# Designing a nanobody against a Pantoea HicB antitoxin

The target was a HicB family antitoxin from a type II toxin-antitoxin system of Pantoea.

Target sequence: MLYYGVVEIDHDKTASGYFPGITGCIFAGNDMREALQDAESALNAHFELMAEKGLSIPEANDIPDIDSGDYGESGLKVVMICVDIDITKYLGKSERINITMPHLLIEKIDRAVGQDSRYTSRSHFIAEAARKELSHR

Starting nanobody, numbered sequentially rather than by an antibody scheme: QVQLQESGGGLVQAGGSLRLSCAASAASSSLAIMGWYRQAPGKERAAAAAATRRGLSDAADSVKGRFTISRDNAKNTVYLQMNSLKPEDTAVYYCAAARAGSSGYGYWGQGTQVTVSS

Co-folded model of the target and the binder:
């Protein structure tokens, strides 16, 4: 499935981006190449959370209107990107599971959820940590 | 290391307007994206709006056309103009920021309560 993103490139080459219509899905990099790598990871993480909540995955977002508004006038480079994501793995249903954890670890997770934009719930934090650990295999 | 301070919450009648402000302790050039999240009673925290440091902005479908996000980079401040408020907009509103080069919102404010009476 193809999704459109918008990337703003600063004078120092720092790249920052988001996906219009997928509010809250953001990505970044120290340059455009790093940001493009982060864009795919960010979109997969966002869709995994949506699937966990039982929400439908968007089939497509709107093509960004980057020719309107003020964001191109300050010498800021604005680039549209397209990311191809395999959404078939997100079409399954979430399952409720019960786990036990040390109390101090639960407190640290809850604090991190309150202080880190990548996480919206305890369950989301744990699922992301498991995904990262599995990616090392 | 980045502090976010929200202000402007309160009680407002349905159909009314409110403007939230969030001042950041770091320069706006280092904060690639700033946004507003909200958490209604009994609900999970959800994105309401986001803006890049150069003014590209987006809003969630539930508030699109009613809420407008803007950034004042000279003051390191993000605003949320909330118009045509509904009782469903009652929530704690959190300011959030992502540093340039970060893949997520690493910094959050303490939240400000918005209550919309019918």
């Amino acid at each position: 499935m193809l999704y459109y993103g918008v990337v703003e490139i600063d004078h120092d080459k720092t790249a920052s981006g988001y996906f219009p219509g997928i509010t809250g899905c953001i990505f970044a990099g120290n340059d455009m190449r790093e940001a493009l790598q982060d864009a795919e990871s960010a979109l997969n993480a966002h869709f995994e959370l949506m699937a966990e909540k039982g929400l439908s995955i968007p089939e497509a977002n709107d093509i960004p209107d980057i020719d309107s508004g003020d964001y191109g006038e300050s010498g800021l480079k604005v680039v549209m990107i397209c990311v191809d994501i395999d959404i078939t793995k997100y079409l399954g249903k979430s399952e409720r599971i019960n786990i036990t954890m040390p109390h101090l670890l639960i407190e640290k997770i809850d604090r991190a959820v309150g202080q880190d934009s990548r996480y919206t719930s305890r369950s989301h934090f744990i699922a992301e940590a498991a995904r990262k650990e599995l990616s090392h295999r | 290391q980045v502090q976010l301070q929200e202000s402007g919450g309160g009680l407002v009648q349905a159909g009314g307007s409110l403007r939230l402000s969030c001042a950041a302790s770091a320069a706006s050039s280092s904060l690639a994206i700033m946004g507003w999240y909200r958490q209604a009673p009994g609900k999970e925290r959800a994105a309401a709006a986001a803006a890049t440091r150069r003014g590209l902005s987006d809003a969630a479908d539930s508030v699109k056309g009613r809420f407008t996000i803007s950034r004042d980079n000279a003051k390191n401040t993000v605003y949320l103009q909330m118009n045509s408020l509904k009782p469903e907009d009652t929530a704690v509103y959190y300011c959030a920021a992502a540093r340039a080069g970060s893949s997520g919102y690493g910094y959050w404010g303490q939240g400000t309560q918005v209550t919309v009476s019918s």

All structures and binding outcomes were predicted by computation, and none was measured.

## The CDR2 contacts and neighbouring loops

The first variant carried D58R in CDR2, where the binder's Asp58 had hydrogen bonded to target Thr23 and to the backbone of target Gly21. The binder bearing this swap was predicted to stick far worse than the starting design, which remained the parent, the best design so far and the basis for the next variant. No reliable pose emerged. A long, positive arginine probably could not replace a short hydrogen bond acceptor.

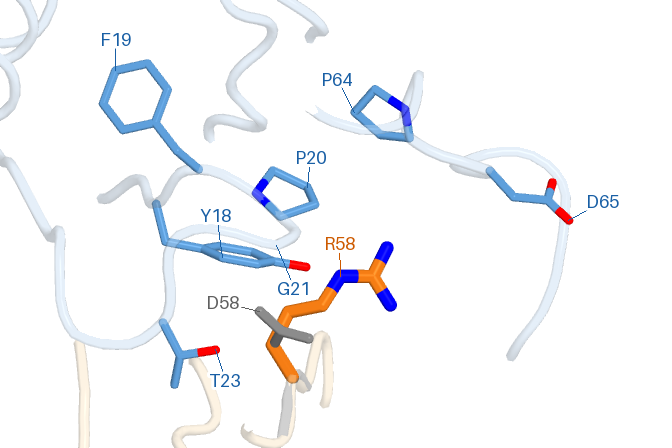
D58R laid onto the parent's pose near target Gly21 and Thr23, with the old side chain gray, the new one orange and target residues blue. The close-ups each come from a single predicted structure, whose polar contacts are dashed; the description keeps to bonds found in a majority of the models.

The swap T52L altered a CDR2 threonine that had hydrogen bonded to target Glu8 and rested against both it and target Tyr18. With T52L introduced, predicted binding improved, and this variant became the parent. Leu52 gave up the hydrogen bond but kept both packing partners. Binder Ile33 now reached target Gly17, and binder Arg53 gained packing and a backbone hydrogen bond with target Glu8. The larger nonpolar side chain may have fitted better beside the aromatic ring and settled the loop.

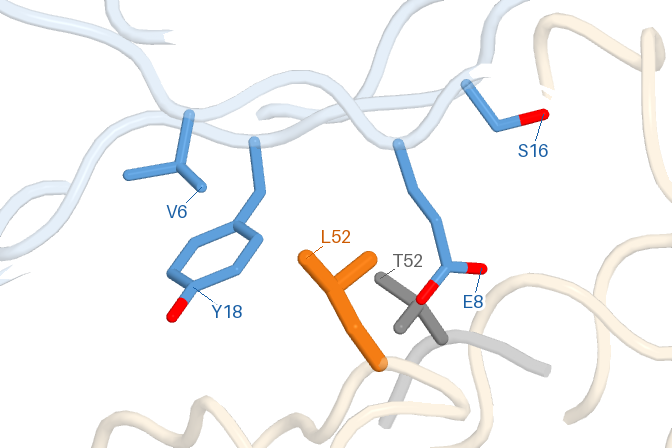
T52L beside target Val6, Glu8, Ser16 and Tyr18.

L56N was combined with G101F. In CDR2, Leu56 had lain against target Ile66 and Val78, while in CDR3 the backbone of Gly101 had hydrogen bonded to target Ser16. The double mutant was expected to bind far less avidly than the parent and was discarded. It could not be placed with confidence. A polar amide may have suited the hydrophobic patch poorly, or phenylalanine may have crowded CDR3, but the effects were not separable.

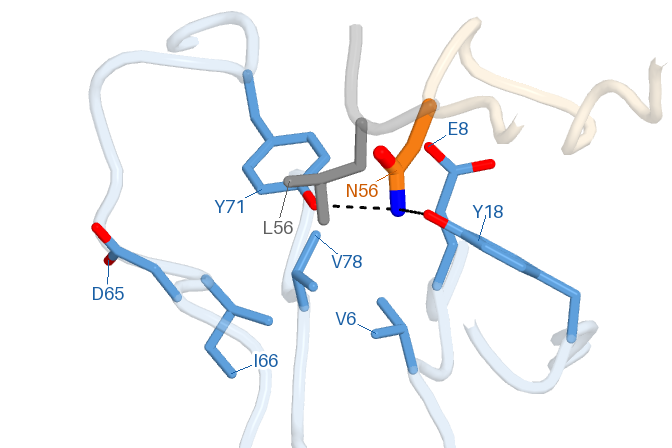
L56N among target Tyr18, Ile66, Tyr71 and Val78.

## CDR1 and the surface around target Ile26

The next variant paired S29N with Y105I. Ser29 of CDR1 had only grazed target Asp10 and Glu73, whereas Tyr105 of CDR3 had leaned on target Ile26. The binder bearing both swaps was modelled as sticking far worse, so the parent stood. With no dependable pose, the cause was uncertain, although loss of the aromatic ring was a plausible contributor.

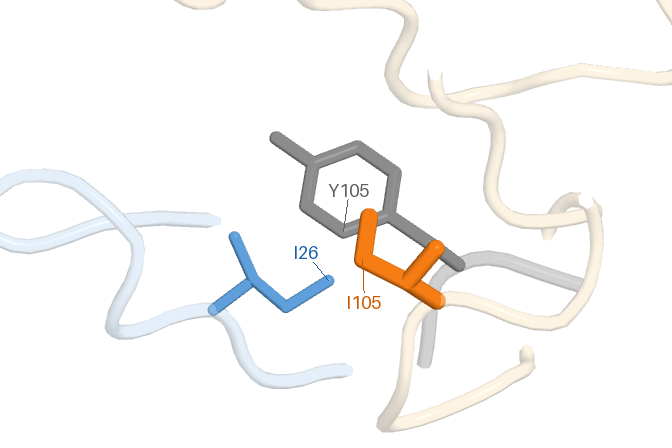
Y105I next to target Ile26.

I33V removed one methyl group from a CDR1 residue that had touched target Gly17 and Ile26. Once it was introduced, computed binding weakened sharply, and the parent kept isoleucine. Val33 still met target Ile26 but no longer reached Gly17, suggesting that the full length of isoleucine was needed to fill the space over the glycine.

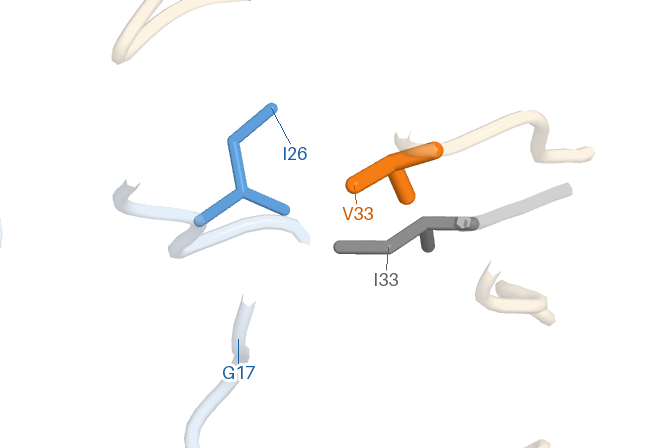
I33V with target Gly17 and Ile26.

R53I and S103G were made together. In CDR2, Arg53 had formed salt bridges with target Glu8 and Asp10, a backbone hydrogen bond to Glu8, and packing contacts with Glu8 and Leu76. In CDR3, Ser103 had brushed target Ile26, Phe27, Ala28 and Asp38. This mutant was expected to bind far less avidly than the parent and was dropped. No convincing complex was obtained. Removing a positive charge from an acidic patch seemed the likelier cause, though glycine could also have loosened CDR3.

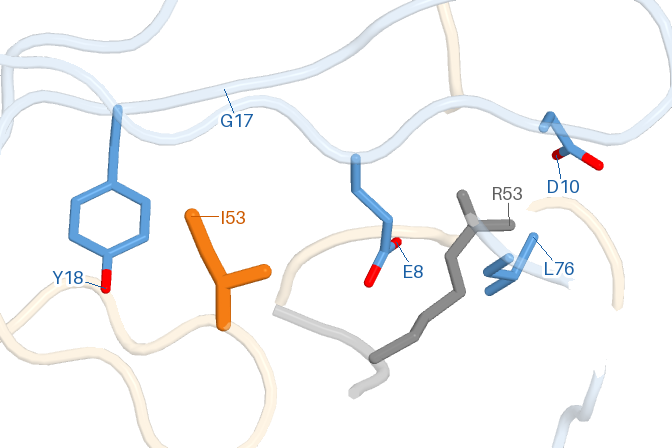
R53I laid onto the parent's pose near target Glu8, Asp10 and Leu76.

S29R was then paired with Y105I, again replacing the serine that skimmed target Asp10 and Glu73 and the tyrosine on target Ile26. The binder bearing this pair was predicted to stick worse than the parent and was not kept. Arg29 formed a salt bridge with target Asp10 and a hydrogen bond to the backbone of target Ser74, while Ile105 still touched target Ile26. Binder Leu52 and Ser103 gained contacts with target Val6 and Phe27, respectively, but binder Ile33 lost target Gly17. The setback was smaller than with S29N, so arginine may have partly offset a cost of Y105I.

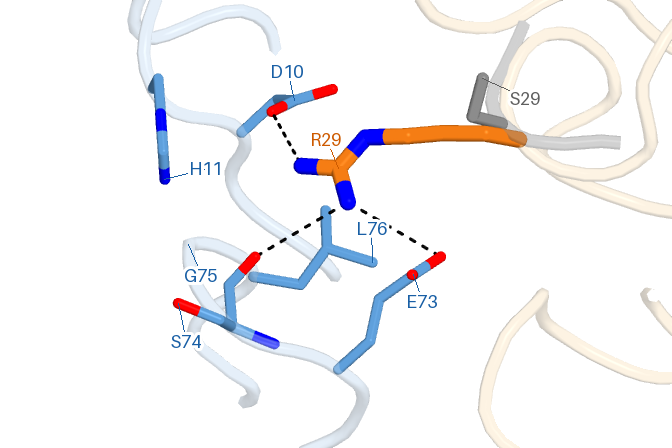
S29R near target Asp10, Glu73 and Ser74.

## The CDR2 and CDR3 loops

L52T, which restored the original threonine, was combined with G101Y. The binder's Leu52 had packed against target Glu8 and Tyr18, and its Gly101 backbone had bonded to target Ser16. With both swaps introduced, predicted binding fell steeply, and the parent was retained. The variant had no trustworthy pose. Since the starting design had docked with Thr52, suspicion fell on tyrosine, consistent with the earlier variant that put an aromatic ring at position 101.

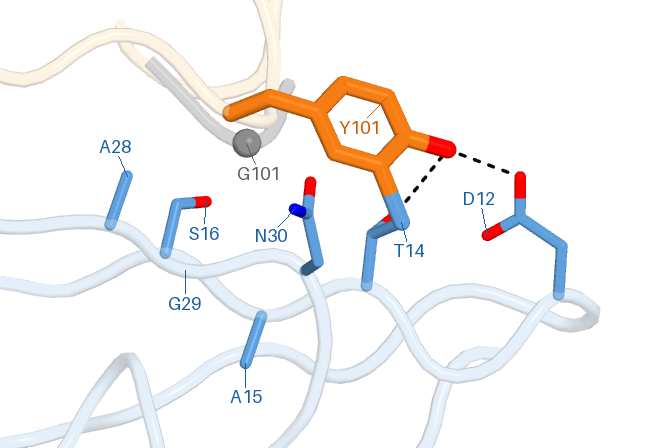
G101Y near target Thr14, Ser16 and Ala28.

L56W enlarged the CDR2 leucine that sat against target Ile66 and Val78. The mutant was expected to bind far less avidly than the parent and was set aside. Its position on the target was unresolved. Tryptophan is also hydrophobic, so the patch probably imposed limits of size or shape.

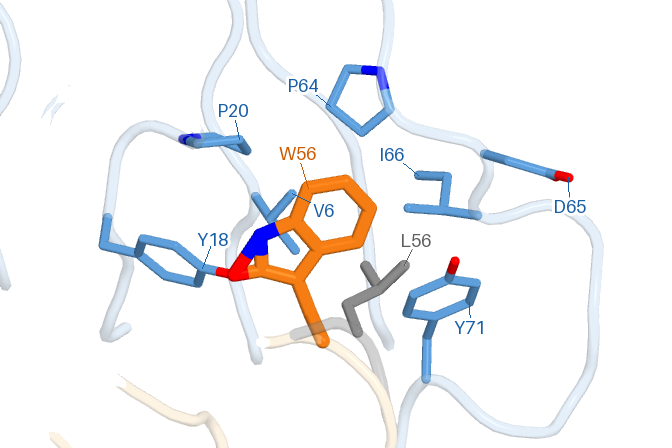
L56W among target Val6, Tyr18, Ile66 and Tyr71.

S103K replaced the CDR3 serine that lightly touched target Ile26, Phe27, Ala28 and Asp38. The binder bearing it was predicted to stick about as well as the parent, which stayed in place. Lys103 lay against target Ala28 and Asp38 and formed a salt bridge with target Glu34. The cost of ordering and partly desolvating a flexible lysine may have cancelled these gains.

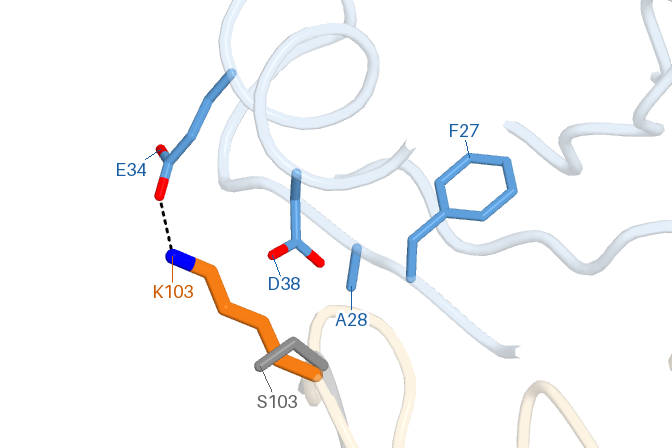
S103K with target Phe27, Ala28, Glu34 and Asp38.

R54S was accompanied by S102T. In CDR2, Arg54 had hydrogen bonded through its backbone to target Glu8, bonded to the backbone of target Leu76, and packed against Leu76 and Val78. In CDR3, Ser102 had scarcely met target Phe27 and Ala28. When both were introduced, computed binding improved, and the variant became the new parent.

Ser54 kept the backbone bond and added a side-chain hydrogen bond to target Glu8, while Thr102 only grazed target Ala28. Binder Leu56 reached target Tyr71 and binder Ser103 bonded to target Asp38, although binder Arg53 lost its packing against Glu8. A small hydroxyl donor may have suited the glutamate and let CDR2 settle, but neither swap was tested alone.

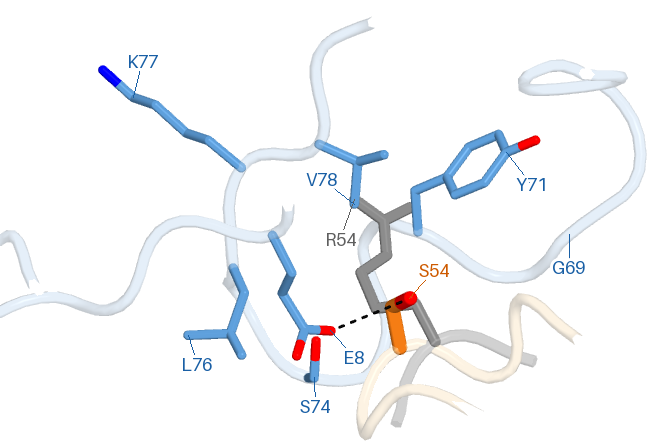
R54S near target Glu8, Tyr71, Leu76 and Val78.

A59T in CDR2 and A98S in CDR3 changed alanines in marginal contact with target Thr23 and Ile26, respectively. The mutant was expected to bind much as the parent did and was not carried forward. Both new residues remained just as peripheral, their hydroxyls apparently finding no partner on the target.

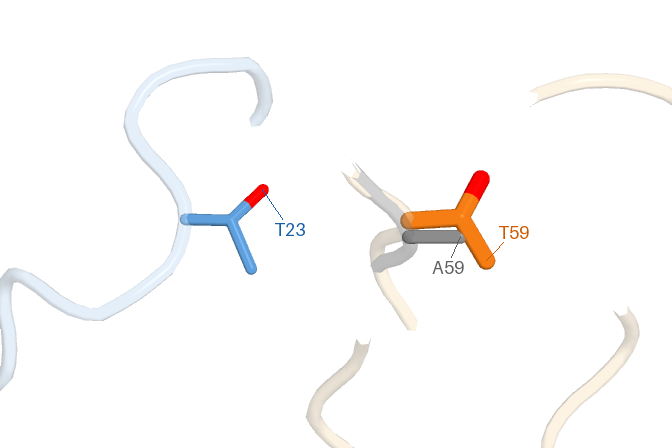
A59T beside target Thr23.

S54R and D58A both lay in CDR2. Binder Ser54 had made two hydrogen bonds to target Glu8, and binder Asp58 had packed against target Tyr18 and Pro20 while bonding to Gly21 and Thr23. The binder bearing these swaps was modelled as sticking far worse, leaving the parent unchanged.

Arg54 recovered its contacts with target Leu76 and Val78. Ala58 kept the packing and made a backbone bond to target Tyr18, but lost both of the aspartate's hydrogen bonds. Despite some new packing elsewhere, the backbone bonds from binder Ser57 to target Tyr18 and from binder Ala60 to target Thr23 also vanished. Asp58 therefore seemed to hold this stretch in register, although the reversion at position 54 may have shared the blame.

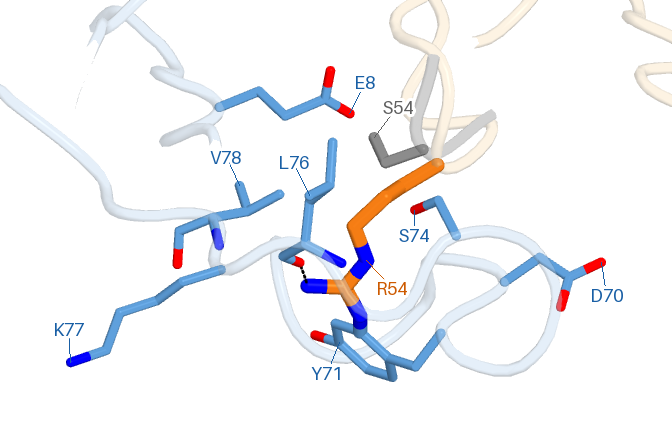
S54R among target Glu8, Tyr71, Leu76 and Val78.

## The target surface from Asp10 to Ile26

I33V was tried in the current parent, whose Ile33 touched target Ser16, Gly17 and Ile26. With valine introduced, predicted binding weakened, and isoleucine was again retained. Only the contact with target Ile26 survived. The penalty was smaller than before, but in both parents valine appeared too short to span this surface.

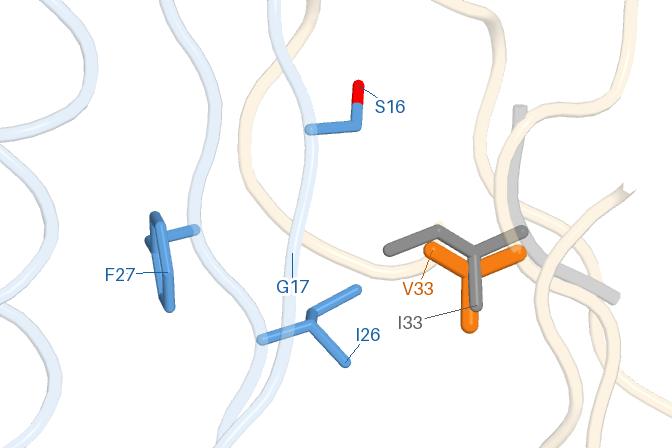
I33V with target Ser16, Gly17, Ile26 and Phe27.

D58G and Y105P replaced the aspartate that engaged target Tyr18, Pro20, Gly21 and Thr23 and the tyrosine that covered target Ile26. The mutant was expected to bind far less avidly than the parent and was rejected. No credible pose was found. Glycine offered no side chain for hydrogen bonding and proline may have distorted CDR3, so either could have been responsible.

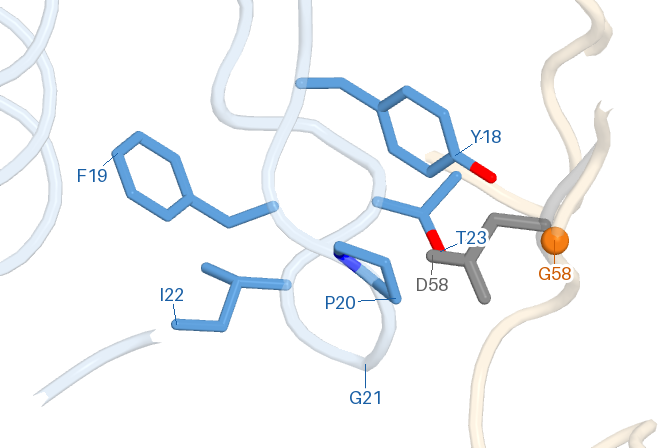
D58G beside target Tyr18, Pro20, Gly21 and Thr23.

Y105N changed only the CDR3 tyrosine resting on target Ile26. The binder bearing it was predicted to stick far worse, and the parent kept its tyrosine. Asn105 hardly reached target Ile26, and binder Ile33 lost its contact with target Gly17. The broad ring probably both covered the hydrophobic side chain and supported the neighbouring packing, which a small amide could not do.

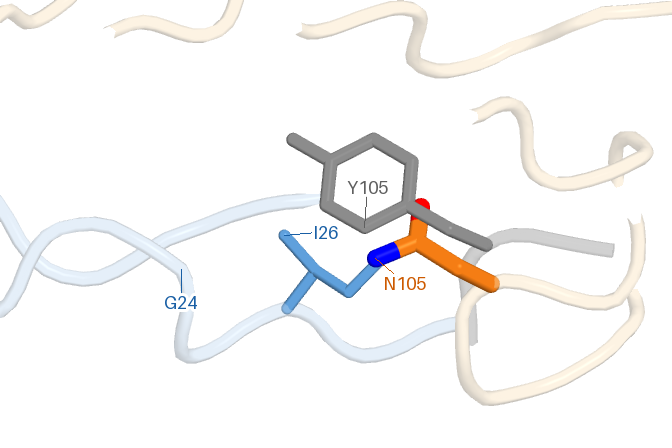
Y105N near target Gly24 and Ile26.

A100K replaced a CDR3 alanine in faint contact with target Thr14 and Ser16. With lysine introduced, predicted binding improved, and the swap was kept. Lys100 formed salt bridges with target Asp10 and Asp12. Its length and charge apparently let it reach a pair of carboxylates that alanine had left unused.

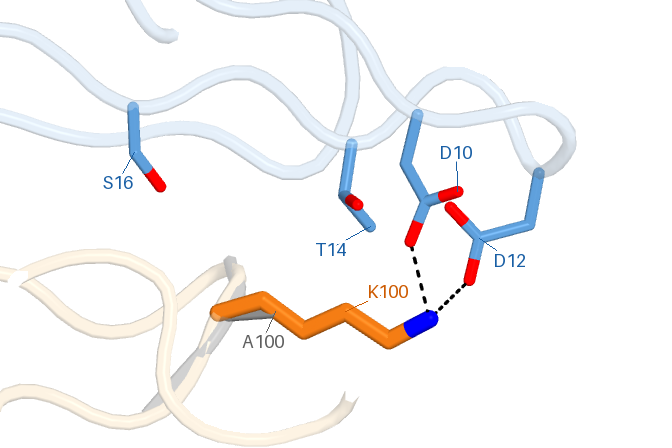
A100K with target Asp10, Asp12, Thr14 and Ser16.

## The interface as a whole

The best design carried T52L, R54S, A100K and S102T. It was predicted to bind far better than the starting nanobody, and its interface was modelled with confidence.

Final sequence: QVQLQESGGGLVQAGGSLRLSCAASAASSSLAIMGWYRQAPGKERAAAAAALRSGLSDAADSVKGRFTISRDNAKNTVYLQMNSLKPEDTAVYYCAAARKGTSGYGYWGQGTQVTVSS

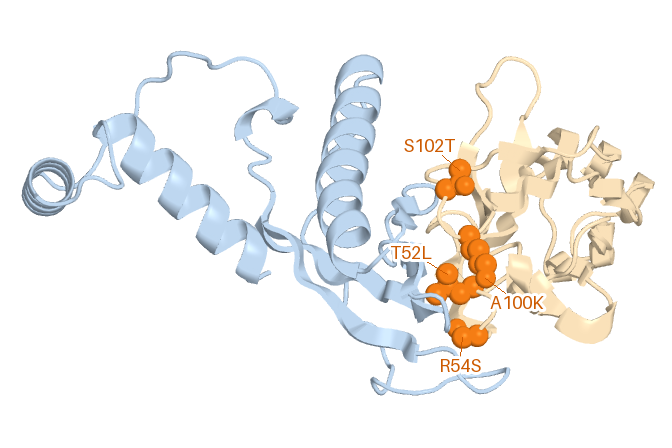
The final complex, with the target pale blue, the binder pale orange and side chains that differ from the start as orange spheres.

The predictions favored a binder anchored through CDR2, with Leu52 against target Glu8 and Tyr18, a medium-sized hydrophobic Leu56 against target Ile66, Tyr71 and Val78, and a short acceptor, Asp58, bonded to target Gly21 and Thr23. The target's acidic Glu8, Asp10 and Asp12 were best met by positive side chains at binder positions 53 and 100, alongside Ser54, whose benefit was seen only together with Thr102. Around target Ile26, the models preferred the binder's full-length Ile33 and aromatic Tyr105.

The predictions argued against shortening binder Ile33, replacing Asp58 or Tyr105, and putting tryptophan at position 56. Paired swaps also cautioned, less firmly, against a polar residue at 56, an uncharged one at 53 and an aromatic one at 101. Added positive charge was not favored everywhere: lysine helped where it reached target Asp10 and Asp12, but made little difference beside target Glu34.